# Designing a minibinder against a DUF3343 domain-containing protein

The target is a DUF3343 domain-containing protein from Bacillota.

Target sequence: MVNKRAEDLVITFTVFTFPSSHHALRAEKICKEAGFPALLVPLPREISSDCGVSLVLSIEMRHKCDDLLKRVGIPVEGIYPLTREGRQARMWQRYLTGACSSI

Starting binder sequence: GEEELRREYSELLSELIEKLRRAAAGDKSVRDSIISLLERLIRVTAALARVASDAPKFMSRGLFFAEMLEQIDSWPIEKLGEHEAVVVRHLQ

Backbone model:
């Protein structure tokens, strides 16, 4: 019998990278105004050794976000899958699916 | 209450900005204090996310601080300090 626990959960997200943190901040604001949950995080080491900021969305939002940022004219340097697991993955997923409580 | 938590957030963030500036200047002695400030900010943002009218803001900021903390040992001190601009412009 295979035991499955919450800490074994693996979730893939989409990560947008930008030429500067200024563009990442603009992108996050534009996504939020368009109703796309988006999360700013430090640039993941899996993607680059550079210090910077990136924008994380759920994997299914990749094409919608890409289209939106192109329409507004925000330069995107790259778009990558990013896998996370455990509590952090659950917290990111909860935020990105719009499950934020209105308490 | 919420007013006290917001004051604590602002004070911790101001301290973090100062330490990040020193880190950017090569001051290796601030790494442990930055770690402590991030841990405290994660707790305060979690508390604010439960009570504040702008709860999603504090939830996302807490996640940013958590990711900084996850990566902190993998960065040279000067690289850690480069996050100061994001903190000043976005997380205040």

All structures and binding changes described here are computational predictions, not experimental observations.

## Design 1: M68L/K79S

Carrying M68L/K79S, the binder is predicted to bind about as well as the starting sequence, which remains the parent. Leucine at position 68 sits more snugly against target P42 than methionine does, while the short serine at 79 nearly loses target C51. The two effects may cancel.

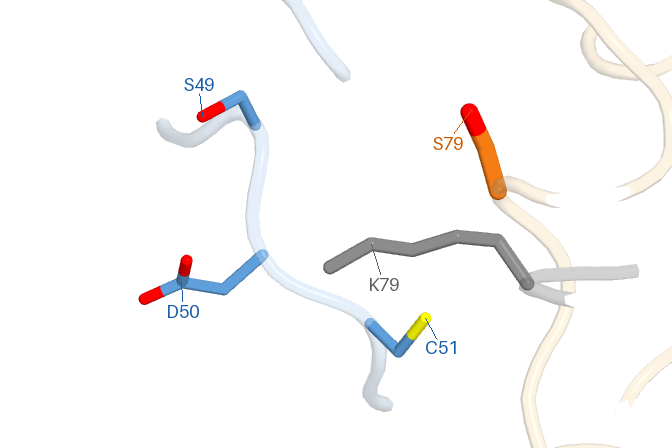
K79S beside target S49, D50 and C51, with the old side chain gray, the new one orange and target residues blue. Dashes in these pictures mark polar contacts in a single prediction; only those that persist from model to model count as bonds in the text.

## Design 2: S74E/H83L

S74E/H83L is expected to leave binding potency about unchanged, and is not kept. The backbone of binder E74 hydrogen-bonds to target R45. Leucine at 83 retains histidine's contact with target C51 but gives up P42, perhaps offsetting that gain.

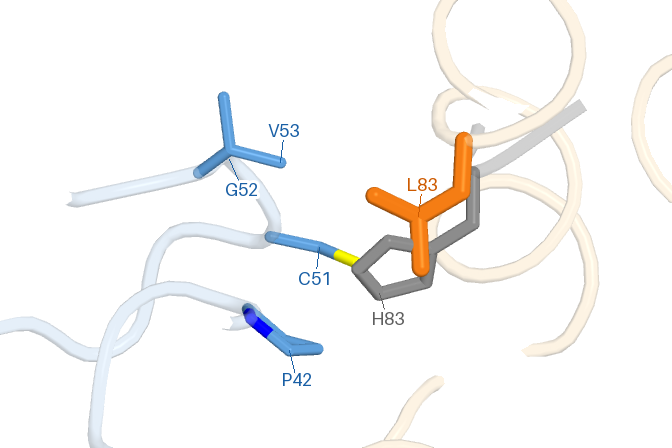
H83L with target P42, C51, G52 and V53.

## Design 3: Q71E/E82L/R89I

The Q71E/E82L/R89I variant's affinity is estimated to be lower than that of the parent sequence. Binder position 71 moves from target R45 to P42, L82 stays against target C51, and I89 only grazes target L25. Binder E67 also loses its salt bridge to target R84, possibly disturbed by the new negative charge one helical turn away.

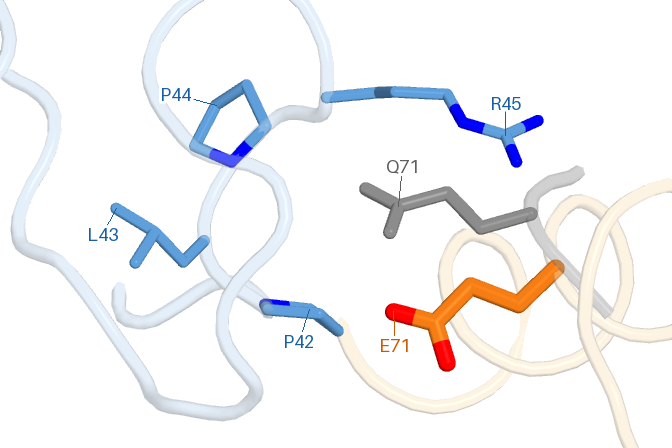
Q71E with target P42, L43, P44 and R45.

## Design 4: F64Q/S74D

Per the model, F64Q/S74D probably impairs recognition of the target severely. The binder's F64 ring lies across target L40, V41 and P42, a hydrophobic stretch of strand. Glutamine hydrogen-bonds to the L40 backbone but leaves V41 and P42. Binder D74 gains a salt bridge to target R45, yet these polar gains apparently cannot replace the lost nonpolar packing.

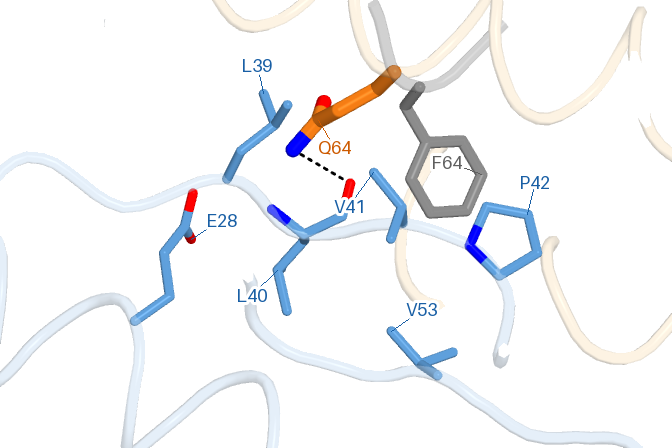
F64Q with target L39, L40, V41, P42 and V53.

## Design 5: S60N/F64L

With S60N/F64L, the design is predicted to be a far weaker binder than the parent sequence. In the parent, S60 rests against target Y95 and F64 covers the target strand. The variant cannot be placed reliably on the target, so its contacts offer no explanation.

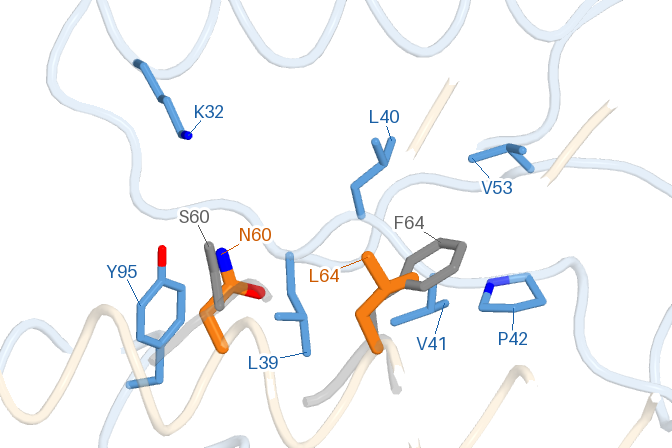
F64L and S60N with target L39, L40, V41, P42 and Y95.

## Design 6: P56R/S60G

P56R/S60G renders the binder more potent in the prediction, and becomes the parent sequence. Where proline only brushes target Y95, arginine lies against it and hydrogen-bonds to its backbone. Glycine at 60 keeps only faint contact with target L39 and Y95. It may leave room for the tyrosine, but neither mutation is tested alone.

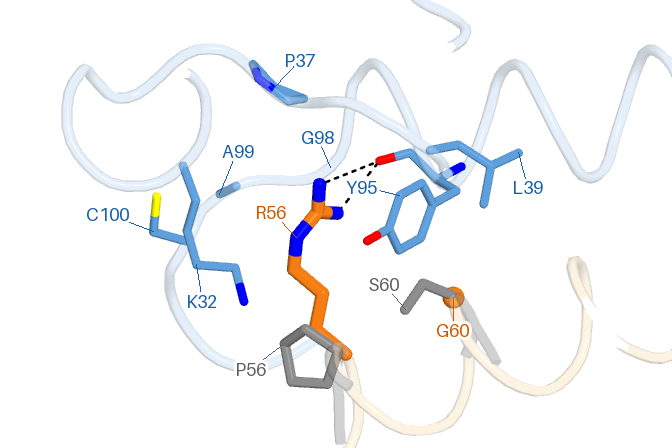
P56R and S60G with target L39, Y95, G98 and A99.

## Design 7: L41A/A55G/A85P

The estimated affinity of L41A/A55G/A85P is higher than that of the parent sequence, and all three mutations are carried forward. Proline at 85 meets target H22, where alanine has no lasting contact. Nearby, binder H83 gains a hydrogen bond to the target G52 backbone and binder V86 reaches target L25, suggesting that helix 4 settles differently. Binder positions 41 and 55 stay off the interface, though they could act indirectly.

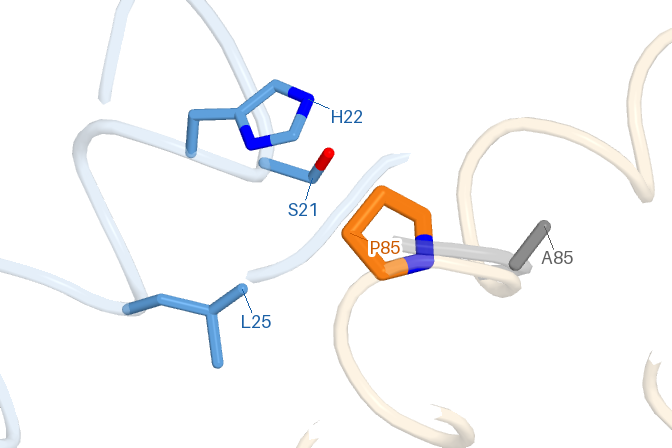
A85P with target S21, H22 and L25, the old binder overlaid on the new pose.

## Design 8: E82K/H90F

According to the model, E82K/H90F probably enhances recognition, and both mutations join the parent sequence. Phenylalanine at 90 rests against target L40, which histidine only skims, a plausible hydrophobic gain. Binder position 82 keeps its backbone hydrogen bond to target S21 and its contact with C51. Its new positive charge might also suit nearby target D50, so credit cannot be assigned.

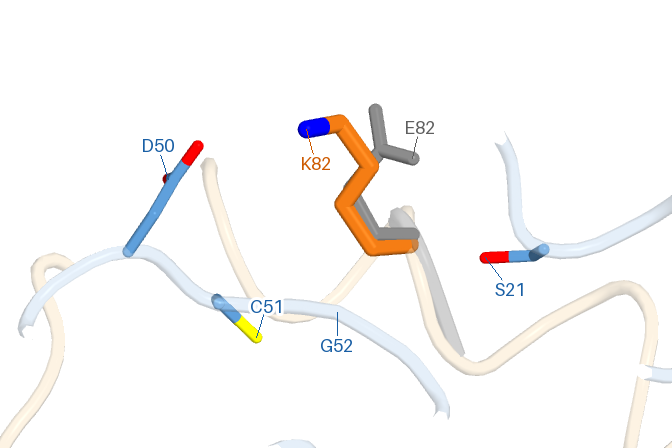
E82K with target S21, D50, C51 and G52.

## Design 9: R56L/G60M/Q71K

Carrying R56L/G60M/Q71K, the binder is expected to bind far more weakly than the parent sequence. Leucine at 56 loses the hydrogen bond to target Y95, while K71 gains one to the target L43 backbone. Methionine at 60 reaches among target L39, M91, W92 and Y95, but binder M59 loses target R94 and Y95, and binder L63 loses target L39. The added bulk may displace its neighbors.

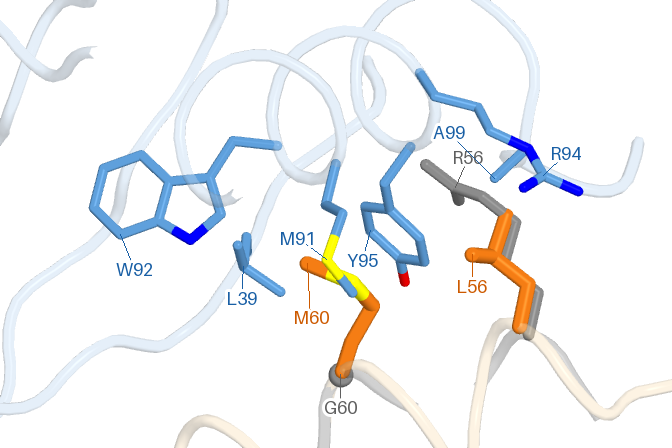
R56L and G60M with target L39, M91, W92 and Y95, the old binder overlaid on the new pose.

## Design 10: F64Q/Q71H/H83N

F64Q/Q71H/H83N is predicted to render the binder much less potent. Glutamine at 64 again leaves target V41 and P42, and asparagine at 83 loses target C51 and the hydrogen bond to G52. Binder H71 settles on target P42, but seemingly cannot make up for losses on both interface helices.

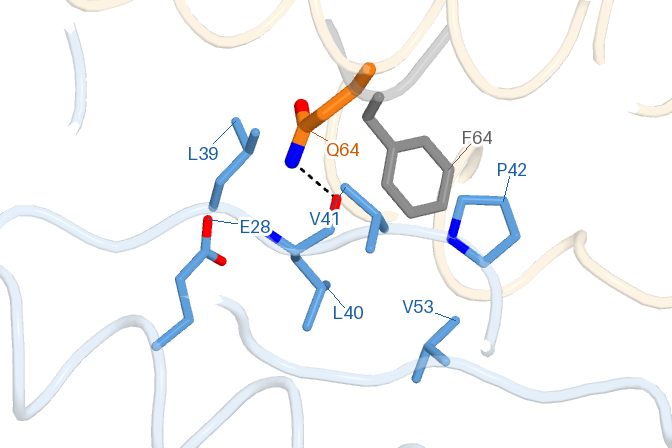
F64Q with target E28, L39, L40, V41 and P42.

## Design 11: E67M/K79A

The E67M/K79A variant's affinity is estimated to be close to that of the parent sequence, which is retained. Methionine at 67 trades a hydrogen bond to target Q88 for added contact with V41 and P44. Alanine at 79 still touches target C51 but forfeits the salt bridge to D50. These polar links appear either dispensable or compensated.

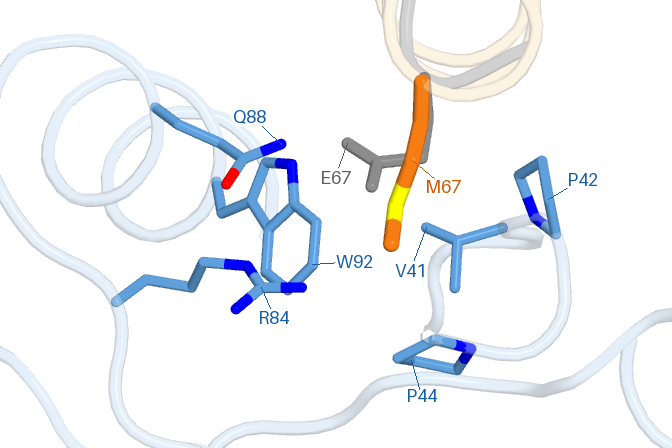
E67M with target V41, P42, P44, Q88 and W92.

## Design 12: M68H/L80E/R89K

Per the model, M68H/L80E/R89K probably impairs recognition greatly. Histidine at 68 loosens from target P42, glutamate at 80 loses a faint contact with target C51, and position 89 switches from target L25 to H22. Binder H83 also lets go of target P42 and G52. Replacing two hydrophobic residues with polar ones may unsettle the binder's helices.

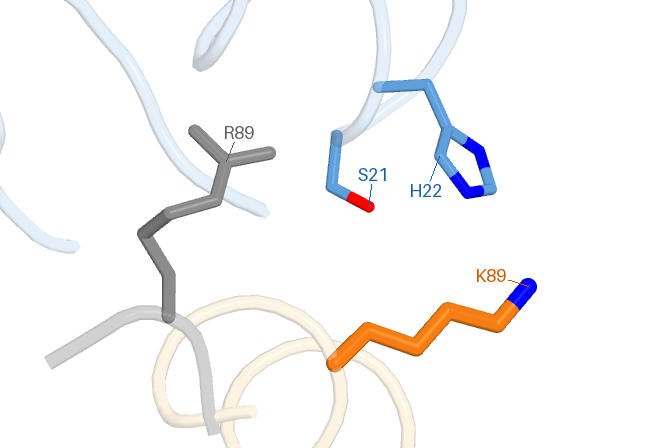
R89K with target S21 and H22, the old binder overlaid on the new pose.

## Design 13: Q71M/K82Q

With Q71M/K82Q, predicted binding is far weaker than for the parent sequence. Methionine at 71 presses closer to target P44 and R45. However, binder position 82 loses its backbone hydrogen bond to target S21, and binder H83 loses target P42 and G52. Since glutamine could make the same backbone bond, its loss suggests a displaced helix 4.

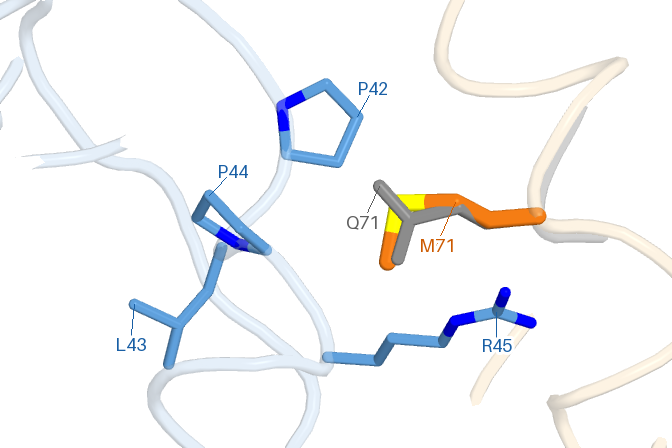
Q71M with target P42, L43, P44 and R45.

## Design 14: S74V/K79N

S74V/K79N renders the modelled binder less potent. Valine cannot reproduce serine's hydrogen bond to target R45, and neutral asparagine drops the salt bridge to target D50. Design 11 tolerates losing that bridge, so the cost may lie at position 74 or in the accompanying loss of contacts with target S21, H22 and G52.

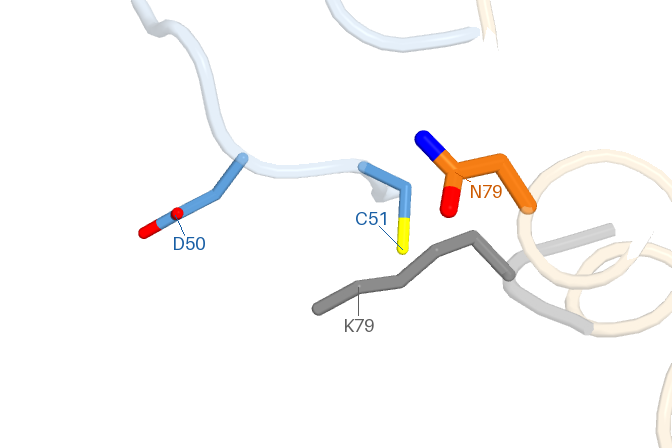
K79N with target D50 and C51.

## Design 15: G60W/K79F

The affinity of G60W/K79F is computed to be far below that of the parent sequence. Tryptophan lands on target L40 and the binder shifts, with R56 leaving target Y95 and M59 leaving target R94. Phenylalanine at 79 exchanges the salt bridge to target D50 for contact with R45. As in design 9, a large side chain at 60 seems hard to accommodate.

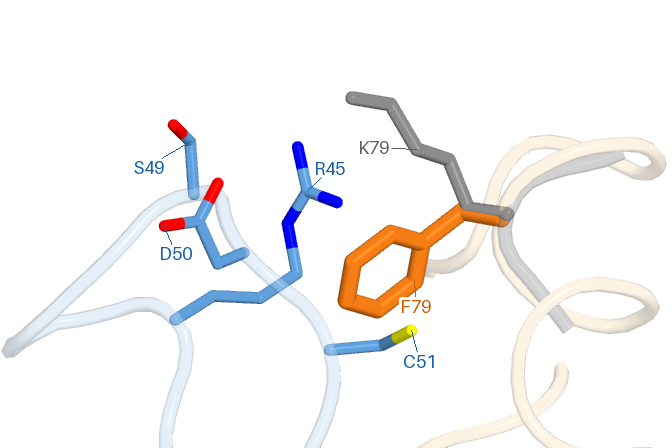
K79F with target R45, S49, D50 and C51, the old binder overlaid on the new pose.

## Design 16: H83Q/V86S

The model suggests that H83Q/V86S impairs recognition. Glutamine preserves the hydrogen bond to target G52 but not the ring's contacts with P42 and C51. Serine gives up most of valine's contact with target L25 and V53. Lost nonpolar packing is a likely cause, at either position or both.

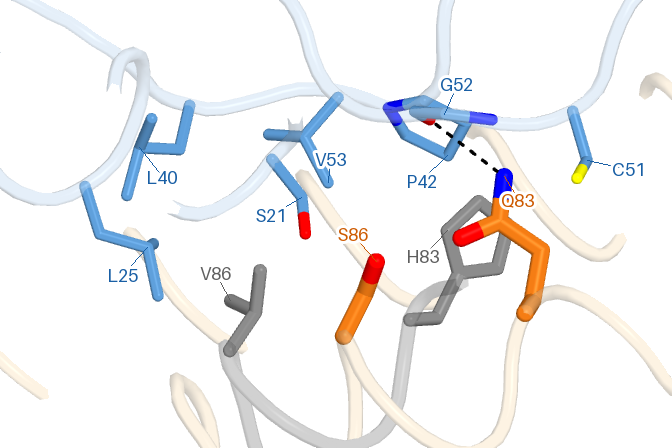
H83Q and V86S with target L25, P42, C51, G52 and V53.

## Design 17: F64M/E67Y

Carrying F64M/E67Y, the design is predicted to be a weaker binder than the parent sequence. Methionine holds target V41 and P42 but misses L40. Tyrosine adds contact with target V41 and P44, and hydrogen-bonds to R84 instead of Q88. A flexible chain at 64 may cover the strand less well than a flat ring.

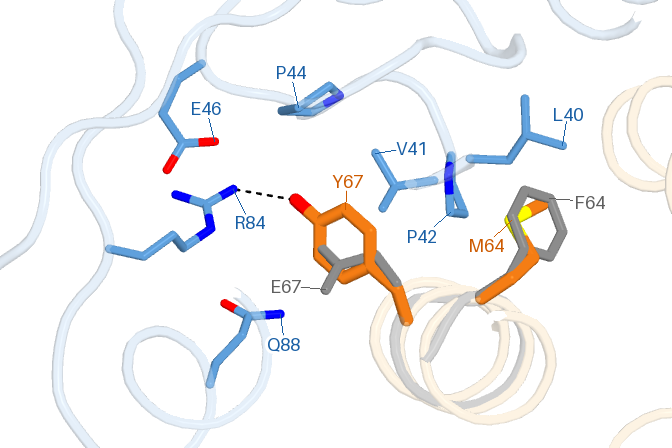
E67Y and F64M with target L40, V41, P42, P44, R84 and Q88.

## Design 18: F64L/M68W/R89L

F64L/M68W/R89L is expected to render the binder far less potent. All three positions keep their target partners, so their own contacts do not explain the drop. Elsewhere, binder L63, K82 and H83 lose target W92, S21 and P42, respectively, perhaps because the altered side-chain shapes disturb the overall fit.

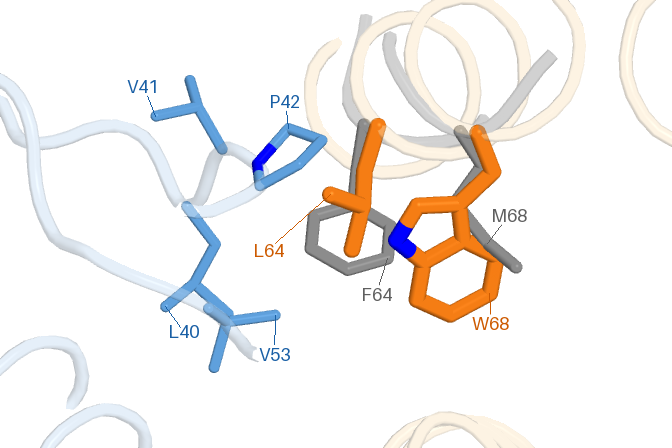
F64L and M68W with target L40, V41, P42 and V53.

## What the predictions favor

The best sequence is design 8, which accumulates L41A/A55G/P56R/S60G/E82K/A85P/H90F. It is predicted to bind far better than the start, with a confidently modelled interface.

Final binder sequence: GEEELRREYSELLSELIEKLRRAAAGDKSVRDSIISLLERAIRVTAALARVASDGRKFMGRGLFFAEMLEQIDSWPIEKLGKHEPVVVRFLQ

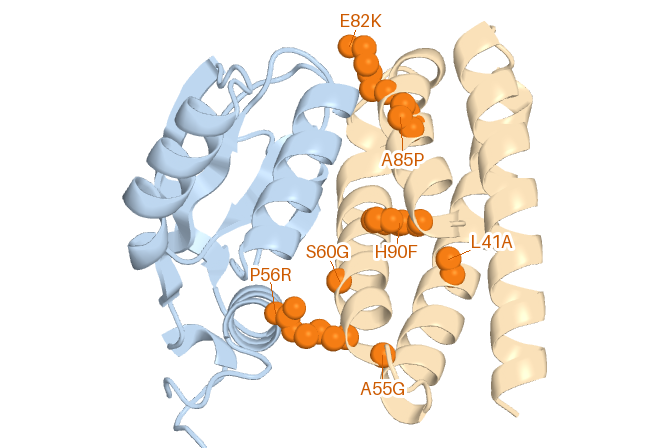
The final complex, with the target pale blue, the binder pale orange and side chains that differ from the start as orange spheres.

Because every design combines mutations, preferences at single positions are inferences. On binder helix 3, the predictions favor a hydrophobic center: aromatic F64 across target L40, V41 and P42, L63 among target L39, M91, W92 and Y95, and methionine or leucine at 68. Beside target Y95, they favor hydrogen-bonding R56 paired with tiny G60.

On helix 4, they favor H83 against target P42, C51 and G52, the K82 backbone bonded to target S21, and nonpolar side chains at 85, 86 and 90: proline by target H22, valine by L25 and V53, and phenylalanine by L40.

Binder positions 67 and 79 tolerate some change, including loss of charge. The predictions disfavor designs that replace F64 or Q71, add bulk at 60, put a ring at 68 or make 86 polar. A new local contact seldom appears to help when established contacts are lost around it.